# Substitutions in a minibinder against a Vibrio GIY-YIG nuclease family protein

How do you cover a patch crowded with lysine and arginine? Their charged tips need water or polar partners, while their long stems offer surface for packing. That was the problem posed by this site on a GIY-YIG nuclease family protein from Vibrio. All structures and binding effects here were computed, so treat them as plausible guesses rather than measurements.

Target sequence: MIEVFKISKLSEARAIKCLPYDEYTYPYPIRLTCILQCTTNPNLIKVGRSYDLYERVKTINRQTQKWANLSFELKYVIRSNPVLENAFKLELRNNKHPLNSKIDGSEELYDISGYAWKRLSTLVRKVVSIQQHT

Starting binder: GVTVTIRVFPSDTAEEIIEKIMDAGVEMFHRSGSGDAYRRLVRDNLSALLRAGKISEEKFREVLEEAEDLLETMEAHQ

The two are predicted to dock like this:
Amino acid sequence: MIEVFKISKLSEARAIKCLPYDEYTYPYPIRLTCILQCTTNPNLIKVGRSYDLYERVKTINRQTQKWANLSFELKYVIRSNPVLENAFKLELRNNKHPLNSKIDGSEELYDISGYAWKRLSTLVRKVVSIQQHT
Amino acid sequence: GVTVTIRVFPSDTAEEIIEKIMDAGVEMFHRSGSGDAYRRLVRDNLSALLRAGKISEEKFREVLEEAEDLLETMEAHQ
Repeated sequence: MIEVFKISKLSEARAIKCLPYDEYTYPYPIRLTCILQCTTNPNLIKVGRSYDLYERVKTINRQTQKWANLSFELKYVIRSNPVLENAFKLELRNNKHPLNSKIDGSEELYDISGYAWKRLSTLVRKVVSIQQHT
Repeated sequence: GVTVTIRVFPSDTAEEIIEKIMDAGVEMFHRSGSGDAYRRLVRDNLSALLRAGKISEEKFREVLEEAEDLLETMEAHQ
């Protein structure tokens, strides 16, 4: 089962626990998928996973403020199967930011201005819908 | 028939209402299996926002186009 949490402030992430995907075949907690959006450019997003999203977002922001003067807000946390993050990366494969994975803190960086529909919520709904049926 | 309720509060922004409409549309499709039920729910509620002056005609068309793209994705993976 895929659970989507819309985040309005970072402290809400502390209440979202990692859970096992399947008590029989994968009984260990799975990292939560997270989607962050740049505070000054809504088309810049980061997709990642972490056991501790509160600390992960703070670390990301230290890095992106240092090299680019950019800040990111956590917008979605998704509890899911172990492949959901890869599904986002596949959907966004043609939207990698030019700096993606080229400098510290640029991992998983995407520019959705060229994506067919610019609403982040539509992207989330599409990817989750695909994964719920495959 | 399947019924999906959309609860709107006075403090909701137009964008918050759009998100509720889209969530309800996805639930309607999952519970009914009907693209027509999805379209009716989404279009009728977005039209109400347009008539109330809460969204522009440009926003209305934009959201409807996104909603159709999502439906095509959901139907392809049914």

The binder had 78 residues, so every number above 100 belongs to the target. From binder helix 1, E15, E19 and D23 formed salt bridges with a cluster made of the target's K6, R119 and R125. From helix 3, E66 paired with R119 and D69 with K126, while L70, T73 and H77 lay along the target helix. Each variant was made from the baseline, meaning the best design so far, and compared with it.

## D69→L

D69→L was inferior by the score. The aspartate in helix 3 had paired with target K126 and both touched and hydrogen-bonded to W117. Leucine can supply neither polar interaction, a likely cause, although the variant had no reliable pose to inspect.

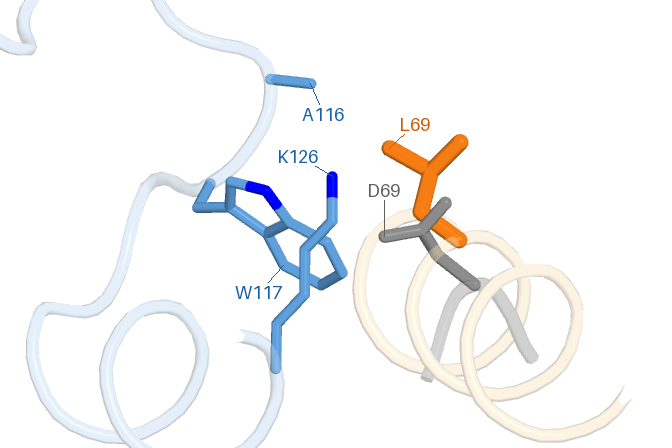
D69→L near target A116, W117 and K126, with the old side chain gray, the new one orange and target residues blue. Dashes in these pictures mark polar contacts in a single prediction; some don't hold up in repeat predictions, and the text doesn't count them.

## E15→F + V63→A

The score placed E15→F + V63→A far below the baseline. E15 had formed a salt bridge with target R119, which V63 only grazed. No dependable complex emerged. Losing the acid seemed the likelier problem, but the two effects could not be separated.

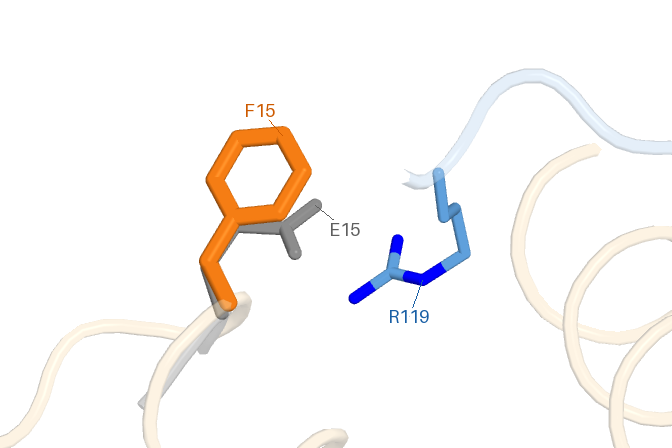
E15→F beside target R119, with the variant laid onto the baseline pose.

## V63→L + E66→Y

V63→L + E66→Y was far inferior. V63 was peripheral, but E66 had rested against target W117 and R119, paired with the arginine's charge and hydrogen-bonded to T122. A bulky, neutral tyrosine probably could not sustain that network, though the binder's placement was uncertain and the leucine may have contributed.

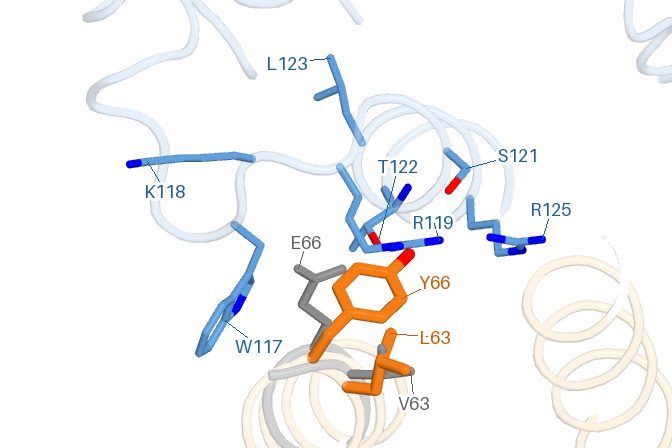
V63→L + E66→Y overlaid on the baseline pose, near target W117, R119 and T122.

## E19→Q

On its own, E19→Q proved far inferior by the score. E19 had bridged target R119 and R125, with a hydrogen bond to S121 and a backbone hydrogen bond to R125. Glutamine keeps roughly the same shape without the charge, so the lack of a convincing complex suggested that charge mattered here.

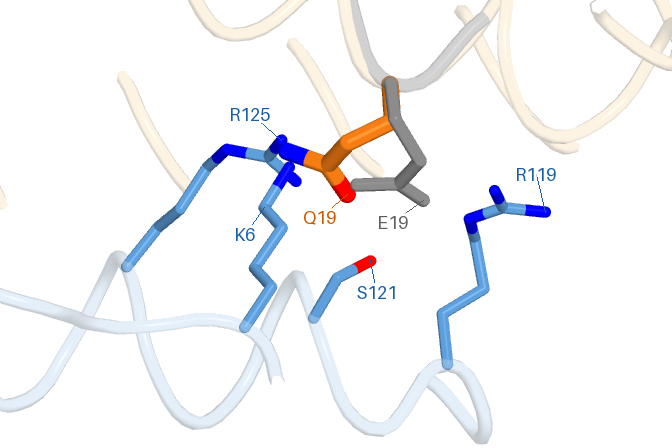
E19→Q overlaid on the baseline pose, with target K6, R119, S121 and R125.

## E65→W + L70→Y

E65→W + L70→Y came out far inferior. E65 had leaned on target W117, and L70 on R125 and K126. Aromatic rings may have been too bulky for this face of helix 3, but no trustworthy pose was available to confirm it.

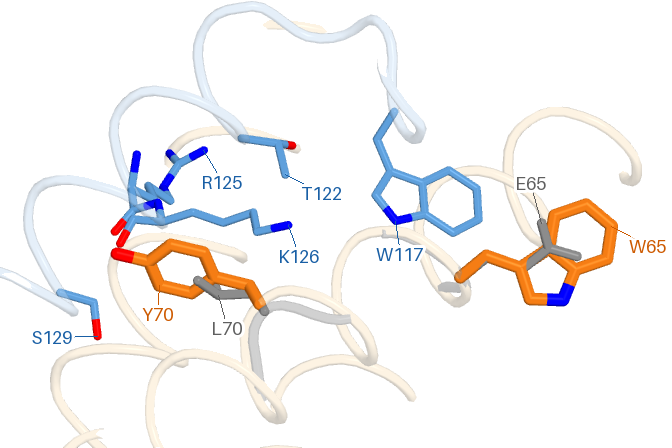
E65→W + L70→Y overlaid on the baseline pose, near target W117, R125 and K126.

## K59→E + E62→Q

K59→E + E62→Q was superior by the score and became the baseline. K59 had held a positive charge near target R119, and E59 turned that likely repulsion into a salt bridge. Q62 settled against K118, whereas E62 had made no lasting contact. Elsewhere, binder I18 gained packing with R119 and E19 lost its bridge to that residue. Either substitution, or both, could have helped.

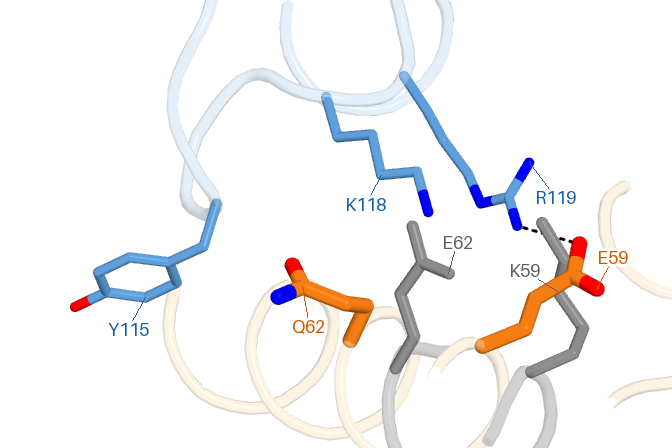
K59→E + E62→Q with target Y115, K118 and R119.

## D23→E

D23→E was far inferior to the new baseline. D23 in helix 1 had paired with target R125, and the variant could not be placed reliably. Glutamate keeps the charge and adds only a methylene group, which suggested that reach and geometry mattered at this position.

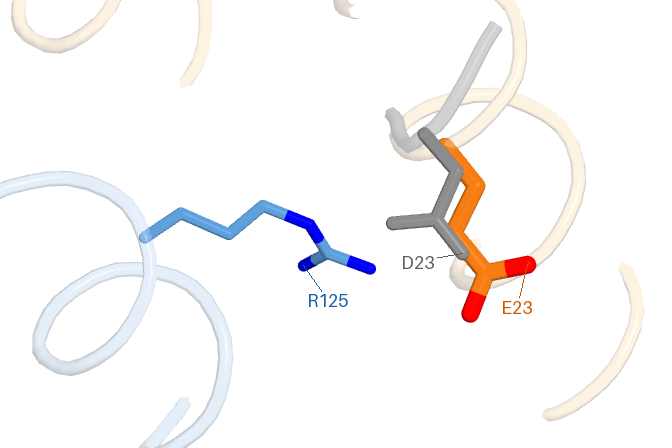
D23→E beside target R125.

## E19→D + R43→F

By the score, E19→D + R43→F was inferior. D19 kept the interactions with target R125 but lost the hydrogen bond to S121. Both D19 and D23 gained bridges to target K6, and D69 gained packing with W117, so added contacts did not ensure improvement. Position 43 in helix 2 made no regular target contact either way, although an indirect cost remained possible.

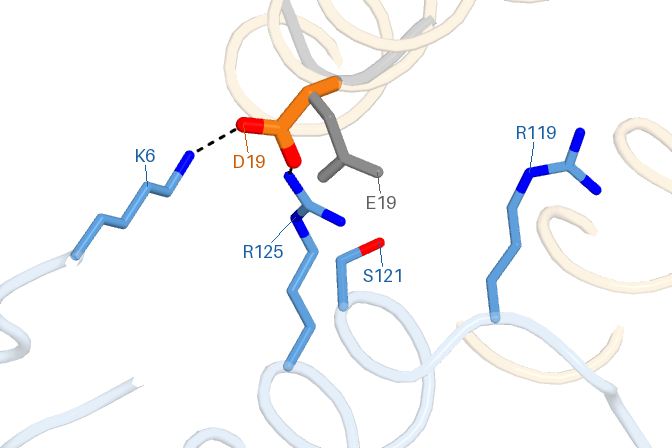
E19→D among target K6, R119, S121 and R125.

## E15→K + M74→L

E15→K + M74→L gave a far inferior design. Lysine put a positive charge where E15 had paired with target R119, while M74 had only brushed S129. Repulsion was the natural inference, though the complex was poorly defined and neither change was tested alone.

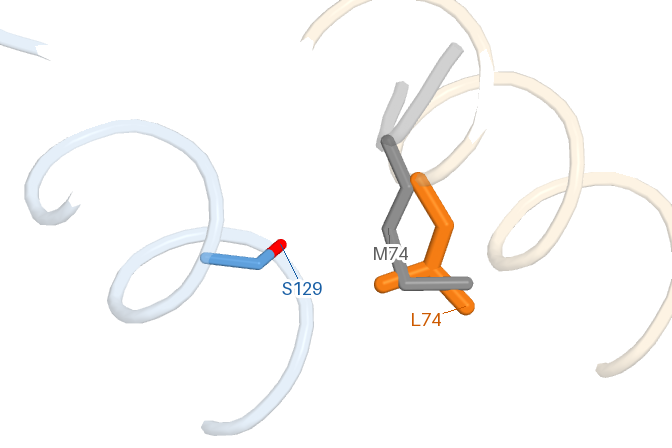
M74→L beside target S129.

## E65→L + T73→Q

The pair E65→L + T73→Q was far inferior by the score. E65 had no persistent contact in this baseline, whereas T73 sat against target K126 and I130. The longer glutamine may have fitted that spot poorly, but the prediction settled on no clear arrangement.

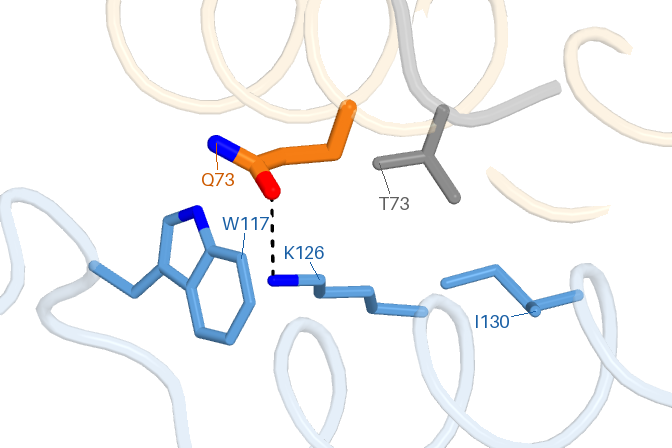
T73→Q near target W117, K126 and I130.

## D44→E + L70→V

D44→E + L70→V was superior, and both substitutions were carried forward. L70 had touched target R125 and K126, while the smaller valine touched only R125. Neighboring D69 gained packing with K126, and I18 lost its contact with R119. Valine may have left more room for K126. Position 44 in helix 2 stayed off the interface, but its contribution could not be excluded.

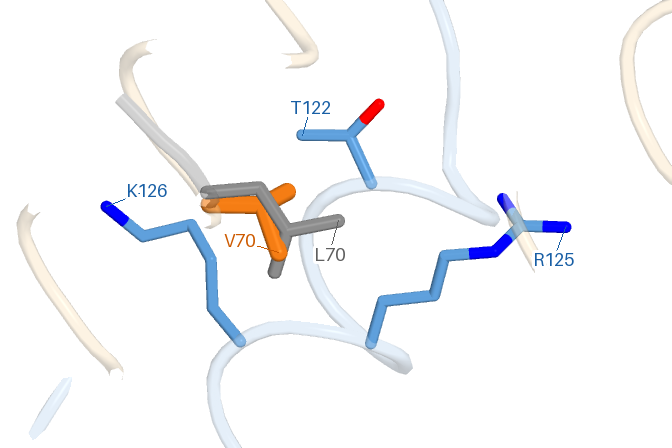
L70→V with target T122, R125 and K126.

## Q62→E

The reversion Q62→E was far inferior by the score. Q62 had hydrogen-bonded to the backbone of target A116 and rested on K118. Glutamate lost that bond and scarcely reached K118, although V70 gained contact with K126.

This variant isolated the value of glutamine. Its amide can donate a hydrogen bond to a backbone carbonyl and a carboxylate cannot, which probably outweighed adding negative charge near a lysine.

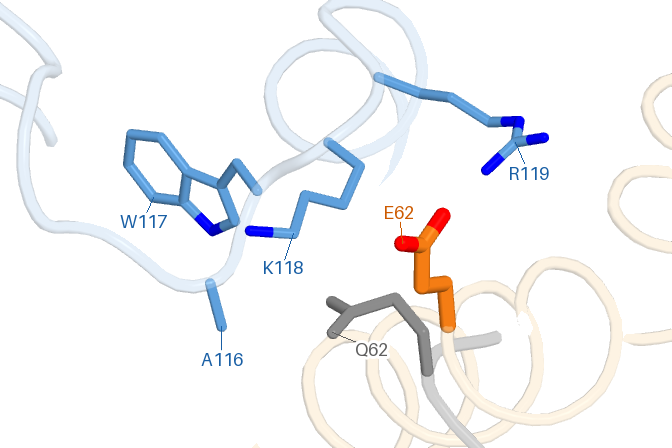
Q62→E near target A116, W117, K118 and R119.

## T73→V

T73→V was inferior to the baseline. Valine kept the packing with target K126 and I130 and added S129, but gave up threonine's hydrogen bond to K126. Binder H77 gained contact with H133, while E66 lost its bond to the K118 backbone. Since the two side chains have similar shapes, the hydroxyl appeared worth more than the extra packing.

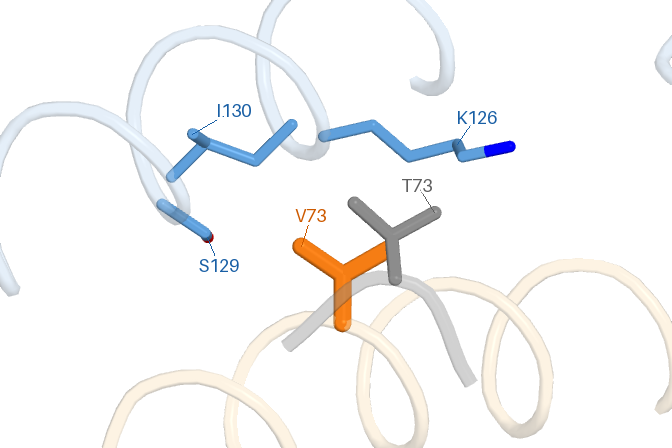
T73→V with target K126, S129 and I130.

## V70→M + M74→L

With V70→M + M74→L, the design was far inferior. V70 had lain against target R125 and M74 against S129, and no credible pose remained. Methionine may have crowded position 70, but M74→L had also appeared in an earlier losing pair and could have been responsible.

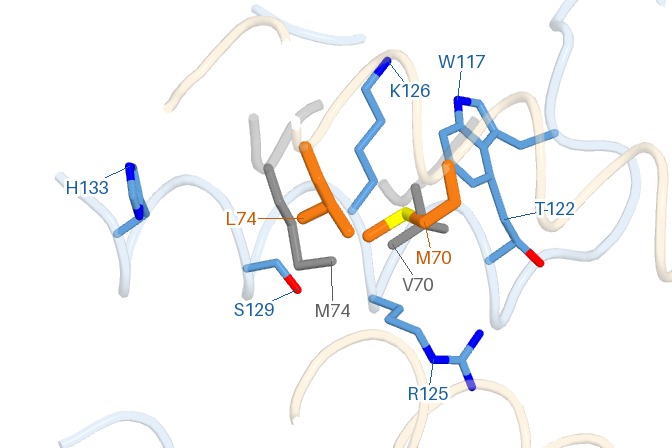
V70→M + M74→L near target R125, K126 and S129.

## H77→I

The score rated H77→I inferior. Near the end of helix 3, isoleucine preserved the contact with target I130 and added both packing and a backbone hydrogen bond with H133. These contacts did not explain the decline.

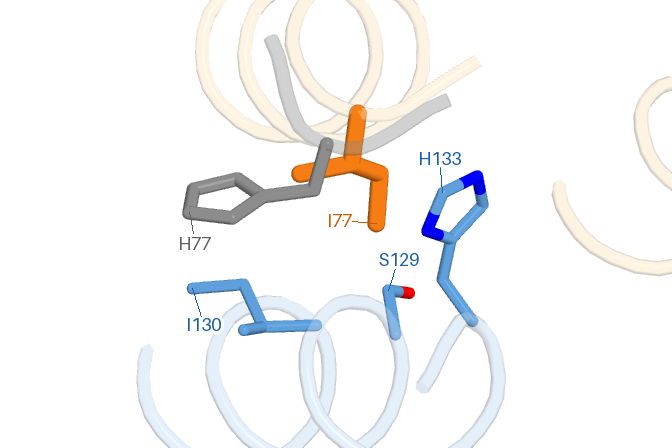
H77→I with target S129, I130 and H133.

## Q62→R + E66→M

Q62→R + E66→M was far inferior by the score. Q62 had bonded to the target's A116 backbone, and E66 to R119, T122 and the K118 backbone. The new binding geometry was unresolved, but removing a well-connected acid while adding a cation beside a basic loop was plausibly costly.

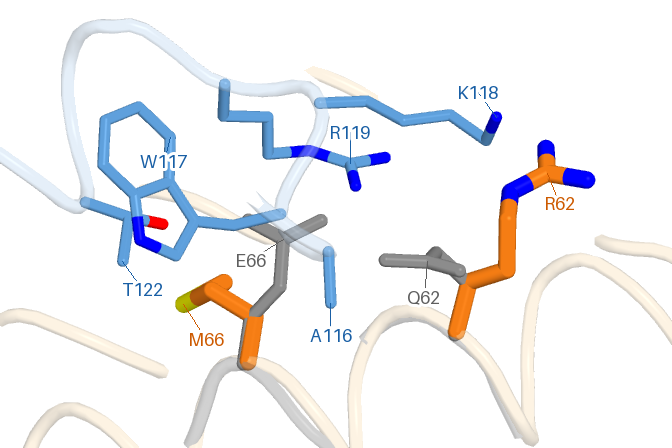
Q62→R + E66→M overlaid on the baseline pose, near target A116, K118, R119 and T122.

## E19→R + E66→D

E19→R + E66→D turned out far inferior. Arginine reversed the charge that had paired with target R125, and aspartate shortened the acid that had reached R119 and T122. Either might have disrupted the interface, which could no longer be modelled with confidence.

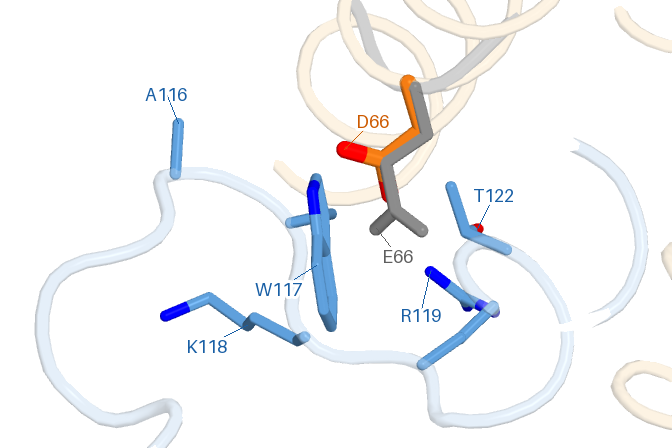
E66→D overlaid on the baseline pose, near target W117, K118, R119 and T122.

## A52→S

A52→S was superior by the score and joined the baseline. Neither residue at this helix 2 position made sustained contact with the target. Binder E65 gained packing with target A116, so a subtle shift in the helices was possible, but the contacts offered no direct explanation.

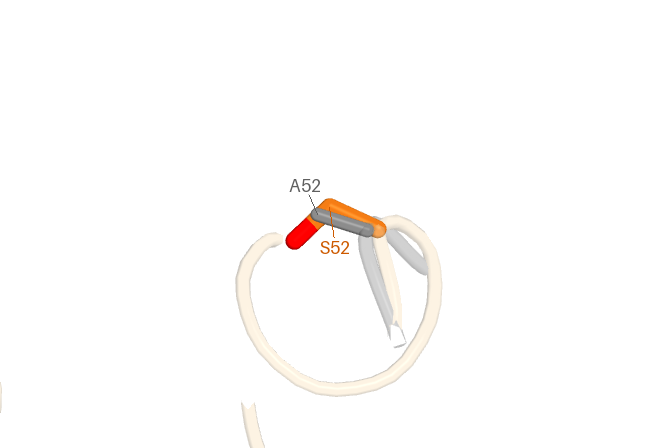
A52→S, with no target residue close enough to draw.

## Y38→A

Y38→A was far inferior, although neither side chain at this helix 2 position engaged the target. Binder H30 traded packing with target S129 for a hydrogen bond to Q132, D69 gained a bond to W117, and V70 gained contact with R125. Meanwhile E65 left A116 and T73 lost its bond to K126. Such scattered changes suggested that tyrosine had supported the binder's own fold.

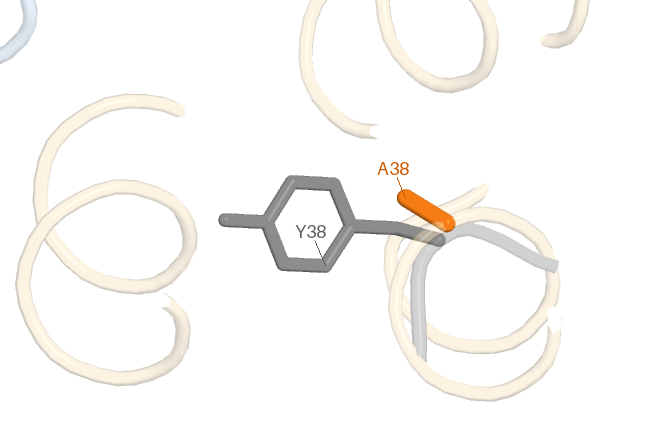
Y38→A with the old binder laid onto the new pose and no target residue close enough to draw.

## The best design and what the target favored

The best design carried D44→E + A52→S + K59→E + E62→Q + L70→V. It was far superior to the start by the score, and its interface was predicted with confidence.

Final binder: GVTVTIRVFPSDTAEEIIEKIMDAGVEMFHRSGSGDAYRRLVRENLSALLRSGKISEEEFRQVLEEAEDVLETMEAHQ

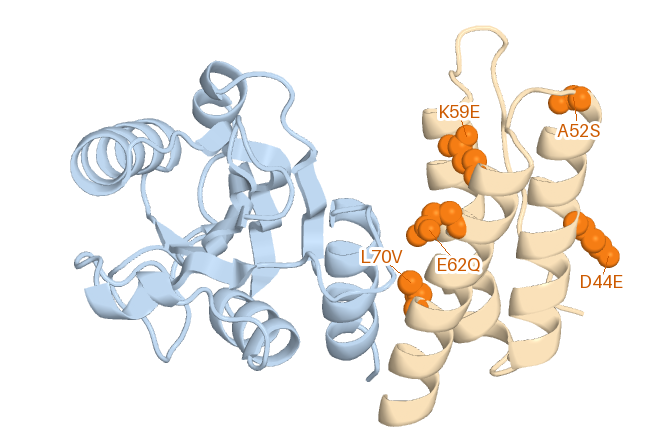
The final complex, with the target pale blue, the binder pale orange and side chains that differ from the start as orange spheres.

The predictions favored precisely placed acids on the binder: E15, E59 and E66 around target R119, E19 and D23 at R125, and D69 at K126. Single substitutions supported keeping the charge at 19 and 69 and the shorter acid at 23. The evidence for 15, 59 and 66 came only from paired changes.

They also favored neutral hydrogen-bonding side chains at two positions, glutamine at 62 for the target's A116 backbone and threonine at 73 for K126. M22, H30, E65, V70, M74 and H77 supplied further packing, with histidine preferred over isoleucine at 77 and a compact residue tentatively preferred at 70. Away from the interface, Y38 and S52 were each favored over alanine.

For predicted binding, the things to avoid were positive charges facing the basic patch, hydrophobic or aromatic replacements for its polar partners, and the assumption that aspartate, glutamate and glutamine were interchangeable.